The starting design is a 67-residue minibinder whose two helices, joined by a loop, lie against a mostly helical patch of its target, a STAS/SEC14 domain-containing protein from Hymenobacter.

Target sequence: MASRSVYFENAAGRVWEEPLNYLRLDYYAAPREEVAFRALLTHVLQAMVRRGWGKMLIDQRKMVPYSDAERAWLVDEWLPRAIREGGYRYGAVVLAESPFARVSMTRLALASRELGNTYKTFDNEDDAAAWLTQAVLAR

Starting binder sequence: MELSEELRQEVIDFLKSLTELAYRLLKFVNNYNGSEEDPEEKEKYLKEIDEYDEMFKKLLKKIKEEQ

Computed backbone of the complex, before any changes:
Amino acid sequence: MASRSVYFENAAGRVWEEPLNYLRLDYYAAPREEVAFRALLTHVLQAMVRRGWGKMLIDQRKMVPYSDAERAWLVDEWLPRAIREGGYRYGAVVLAESPFARVSMTRLALASRELGNTYKTFDNEDDAAAWLTQAVLAR
Amino acid sequence: MELSEELRQEVIDFLKSLTELAYRLLKFVNNYNGSEEDPEEKEKYLKEIDEYDEMFKKLLKKIKEEQ
């Protein structure tokens, strides 16, 4: 049975390659610096392109809310590239503990629909993972 | 130093409203299962989030000024 492996880690978080062919992004609790945040997400994009996996589980439980600058960069730069170059289609979010972080994620989720990506939020990681593996279209 | 009673109540009221908004937004995002989204409802929620962001910024300013 294949095991999960860490693809990249820095002060902002950690990227896993999961055995069932989806990526996992864990945000750490600490406030994020711009360079670390962009590096983390750039490695997610690299992994999506390399693996051909358009599915990601995002553990936001301890996440500090996205800043305006982070959200703008994600919407204007990262998401279009992830969708077009990485085939990103499904994001399963494990619900943030902070209501501020929850609201900040909503802006991203709504913006991503116009770009062709769908986010869905779950209160536990098992349901998020099940959705990602069941949501994969055969074909 | 502690906040004035009035400012403390303002913070509590804001947090209650934000928690209720977060719950409604969660349901809105997760109930999307059609090919089309109601653009009026989406715009209403985006405006509401903007309003809460502005309220929070003003609240933080008041807290700093009472320090």

All the complexes here are predicted, and every effect on binding is assessed from those models, not measured.

At one end of the interface, binder residues F14, L15, L18 and F56 gather around target F100. In the middle, binder L25 and I49 cover target V103 and T106, while binder D50 and D53 pair with target R107. Near the loop, the binder meets target L110, R113, E114 and T121. Each mutant is made from, and compared with, the baseline, meaning the best design so far.

What does F56Q, in the binder's second helix, do? It comes out level with the baseline in the prediction and is not kept. Glutamine rests against target F100 as phenylalanine does, which suggests that this contact does not require an aromatic ring.

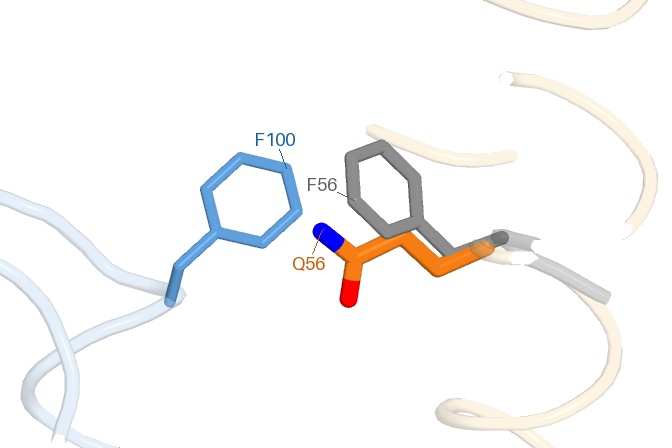
F56Q beside target F100, with the old side chain gray, the new one orange and the target's residues blue. These views use one predicted model apiece and draw its polar contacts as dashes; the description keeps to bonds found in a majority of the models.

How does N30Y, late in the binder's first helix, fare? The prediction puts it far behind. Asparagine hydrogen-bonds to the backbone of target T121, in a strand, whereas the tyrosine mutant cannot be placed reliably on the target. A short amide suits an exposed backbone, and a long aromatic side chain probably cannot reproduce its geometry.

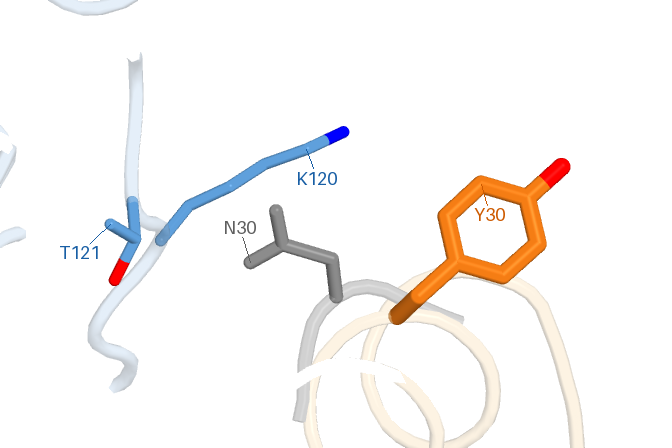
N30Y laid onto the earlier design's pose, with target K120 and T121.

What follows from L46S in the binder's second helix? This mutant comes out behind in the prediction. Leucine lies against target L110, and with serine the binder's placement becomes uncertain. A small hydroxyl side chain likely offers too little nonpolar surface to cover the target's leucine.

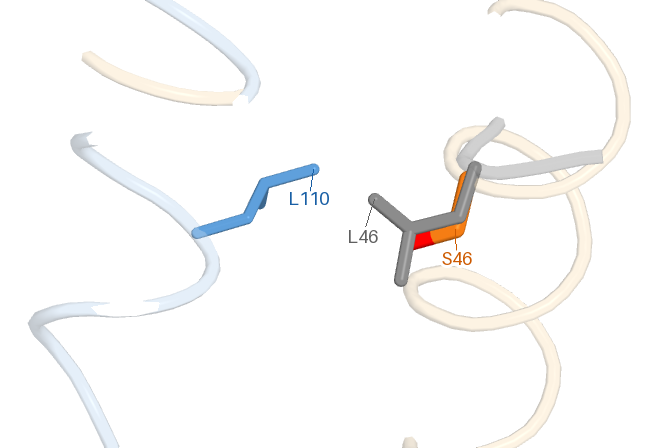
L46S beside target L110.

Where does N30L leave the binder? It ends up far behind in the prediction, with no dependable binding arrangement. Leucine is close to asparagine in size, but its side chain cannot hydrogen-bond to the backbone of target T121. Taken with N30Y, this points to the lost polar contact more than to bulk.

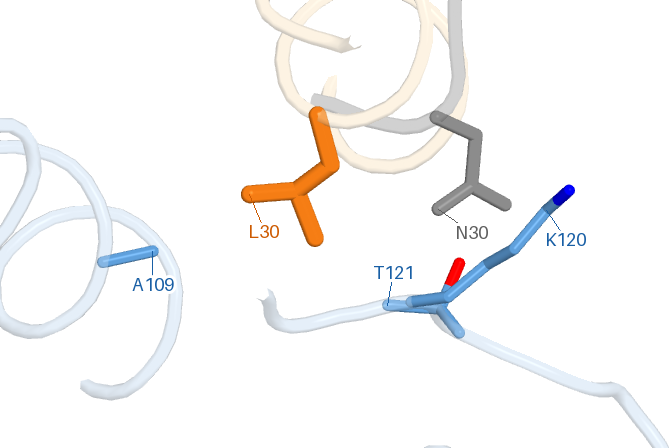
N30L with target A109, K120 and T121.

What about L25M, in the binder's first helix? The mutant falls behind in the prediction. Both side chains touch target V103 and T106, so the contacts alone do not explain the difference. Branched leucine may fit this spot more snugly than flexible methionine.

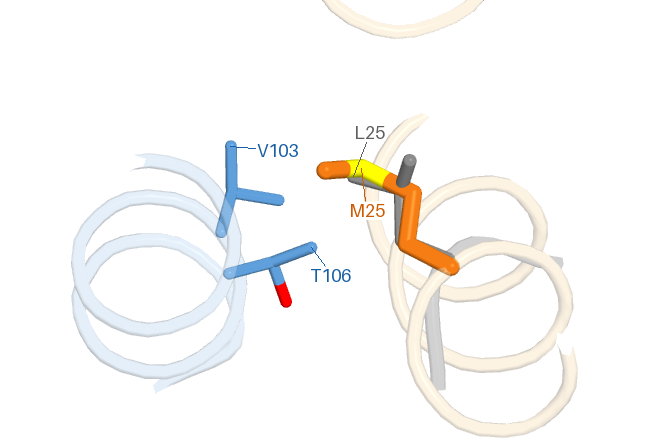
L25M with target V103 and T106.

How does the binder respond to T19L in its first helix? Its predicted standing hardly moves, and threonine stays. Threonine only grazes target P99, while leucine settles against it. The extra nonpolar contact apparently adds little, perhaps because binder L18 already covers that proline.

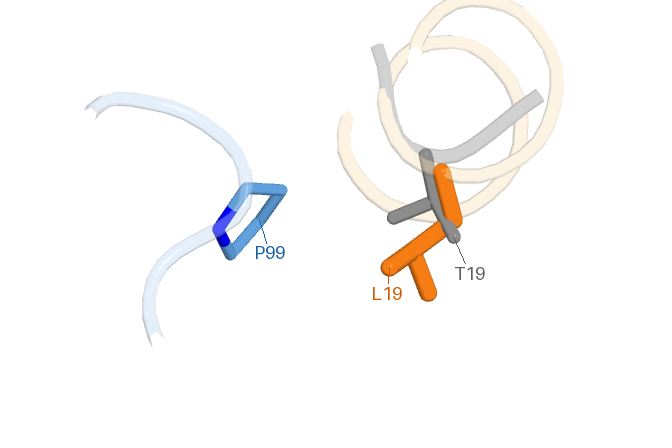
T19L beside target P99.

What happens with K42L, early in the binder's second helix? It comes out far behind in the prediction. Lysine lies along target L110, hydrogen-bonds to that residue's backbone and forms a salt bridge with target E114. The mutant has no reliable placement. Leucine could mimic lysine's hydrocarbon stem but not its charged tip, which may be the important loss.

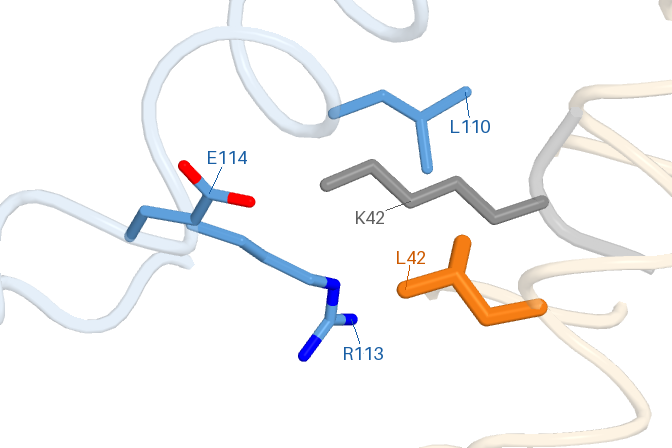
K42L with target L110, R113 and E114.

What is the effect of E5K, near the binder's amino terminus? The prediction is about even, so the edit is dropped. Neither glutamate nor lysine keeps a lasting contact with the target, which probably explains why reversing the charge matters so little.

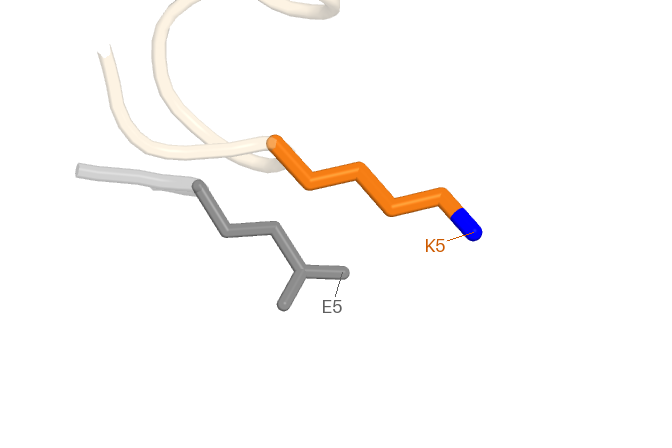
E5K, with no target residue near enough to draw.

How does I49M, in the binder's second helix, compare? It comes out ahead in the prediction and becomes the baseline. Methionine retains isoleucine's contacts with target V103, T106 and R107, and its backbone gains a hydrogen bond to R107. The longer, unbranched side chain may let the helix and the arginine settle together more favorably.

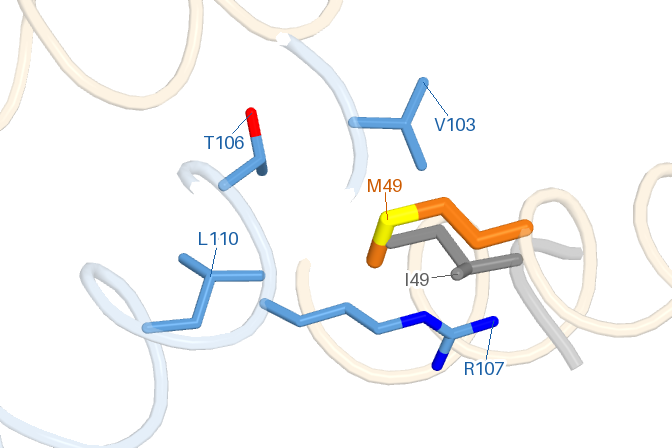
I49M with target V103, T106, R107 and L110.

With M49 carried forward, what does K42T do to the binder? The mutant lands far behind in the prediction, and its position on the target is uncertain. Threonine is polar, but probably too short to replace lysine's contacts with target L110 and E114. Like leucine, it lacks both the reach and the positive charge.

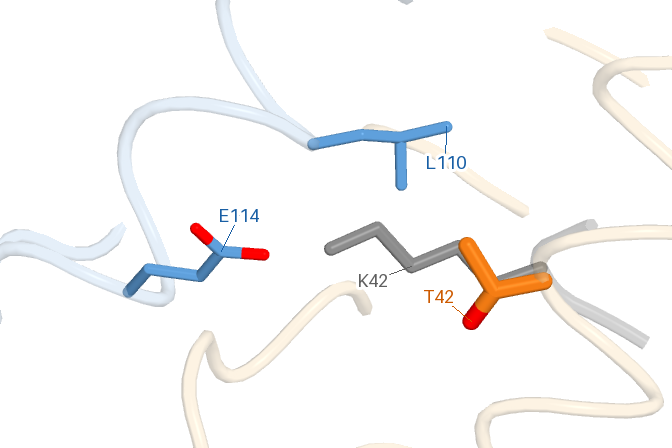
K42T laid onto the earlier design's pose, with target L110 and E114.

What comes of N33E, in the binder's loop? It roughly ties with the baseline in the prediction and is not adopted. Asparagine has no stable partner, whereas glutamate forms a salt bridge with target K120. Meanwhile, binder V29 loses contact with target A109. The changes may offset each other, or an exposed salt bridge may simply be worth little.

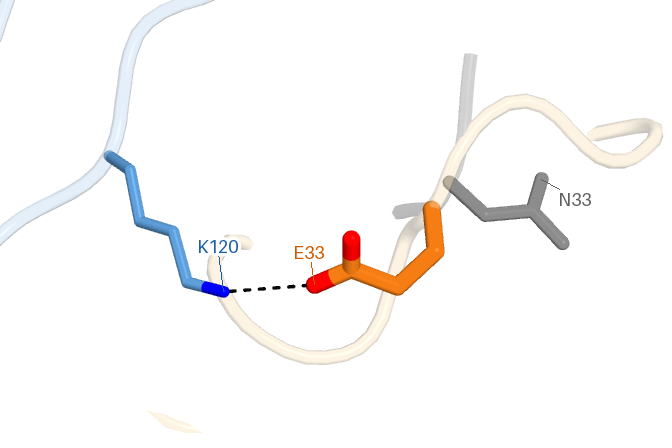
N33E beside target K120.

How does F56Q fare now that the binder carries M49? Again the prediction shows no clear difference, and phenylalanine stays. Either residue contacts target F100, so the tolerance for glutamine holds in both backgrounds.

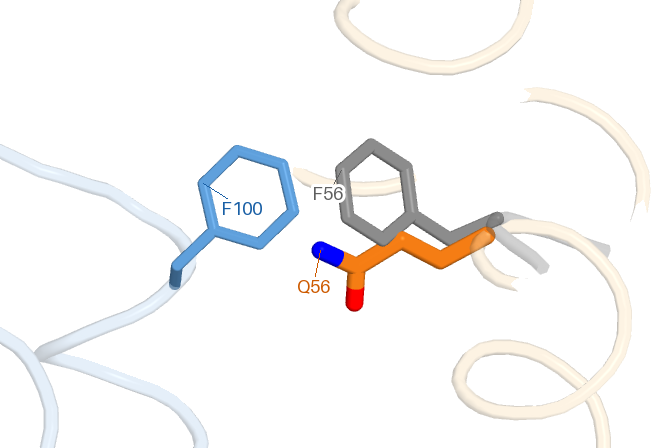
F56Q in close-up with target F100.

Where does F28W, in the binder's first helix, come out? It trails the baseline in the prediction. Both rings lean on target L110, but with tryptophan, binder L26 gains contact with target L95 while binder V29 loses target A109. The larger ring may shift the helix into a less favorable fit.

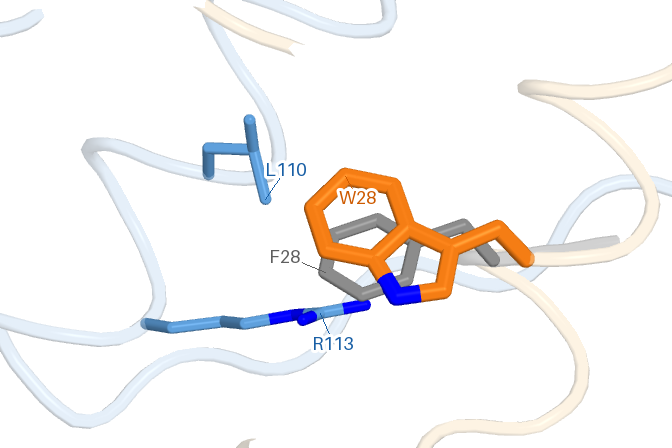
F28W with target L110 and R113.

What does E5P change for the binder? In the prediction it is neither ahead nor behind, so the baseline stands. Proline, like glutamate, makes no persistent target contact here. Although it often disrupts helices, it tends to be tolerated in their first turn, which may apply here.

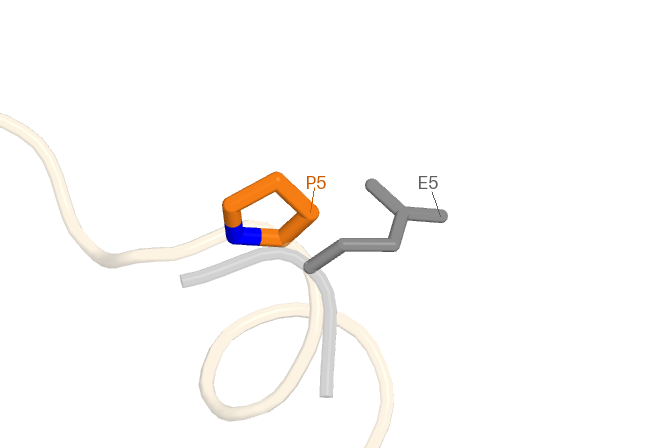
E5P, with no target residue close enough to show.

And D53E, in the binder's second helix? The prediction places it behind the baseline. Both acids form a salt bridge with target R107, so the contacts give no clear reason. Glutamate's extra methylene may make the same pairing less well aligned or more costly to hold still.

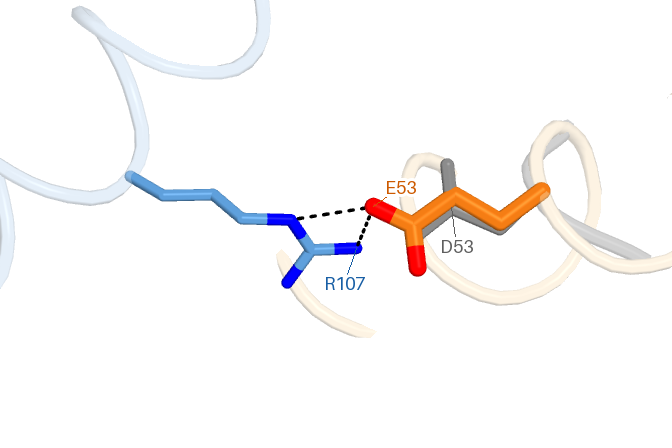
D53E beside target R107.

What results from L26A, in the binder's first helix? This mutant comes out ahead in the prediction, and the edit is kept. Leucine presses against target T121, while alanine only brushes it. Binder N30 now gains a hydrogen bond to T121 alongside its existing one to that residue's backbone. Trimming the neighboring side chain plausibly gives the asparagine a better approach.

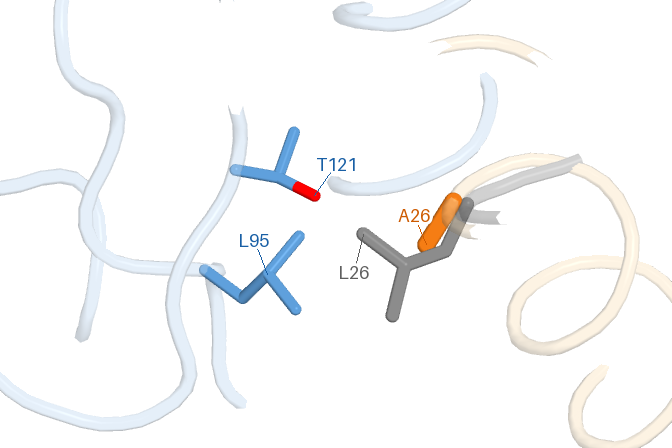
L26A with target L95 and T121.

The best design overall carries I49M and L26A. It comes out far ahead of the start in the prediction, with a confidently modelled interface.

Final binder sequence: MELSEELRQEVIDFLKSLTELAYRLAKFVNNYNGSEEDPEEKEKYLKEMDEYDEMFKKLLKKIKEEQ

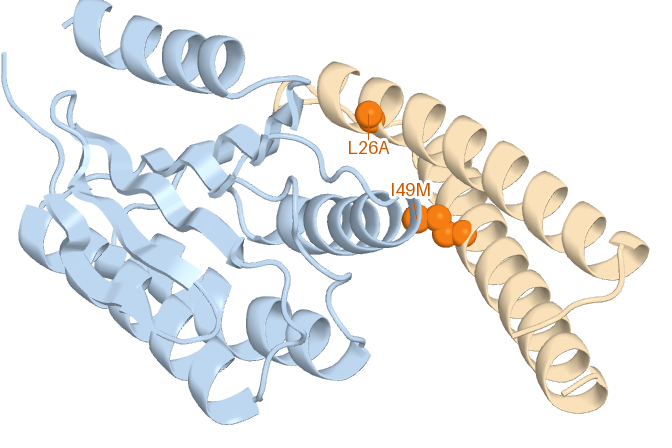
The whole final complex, with the target pale blue, the binder pale orange and the side chains changed by L26A and I49M as orange spheres.

Against this target, the predictions favor a nonpolar face with precisely placed polar groups. Binder F14, L15, L18 and F56 surround target F100, though position 56 also accepts glutamine. Target V103 and T106 are better served by leucine at binder position 25 and methionine at 49. Beside target L110, the binder does better with F28 and L46 than with a larger ring or a small polar residue, respectively.

Among the binder's polar residues, the predictions depend most on N30, which bonds to target T121 and seems helped by a small residue at 26, and on K42. That lysine retains only its packing against target L110 in the final model, so its length may matter as well as its charge. Binder D50 and D53 meet target R107, with aspartate preferred over glutamate at 53, and binder E37 meets target R113.

The predictions argue against replacing binder N30 or K42, and against assuming that similar side chains are interchangeable at 25, 28 or 53. They show little to gain from the edits at binder position 5 or the added contacts at 19 and 33.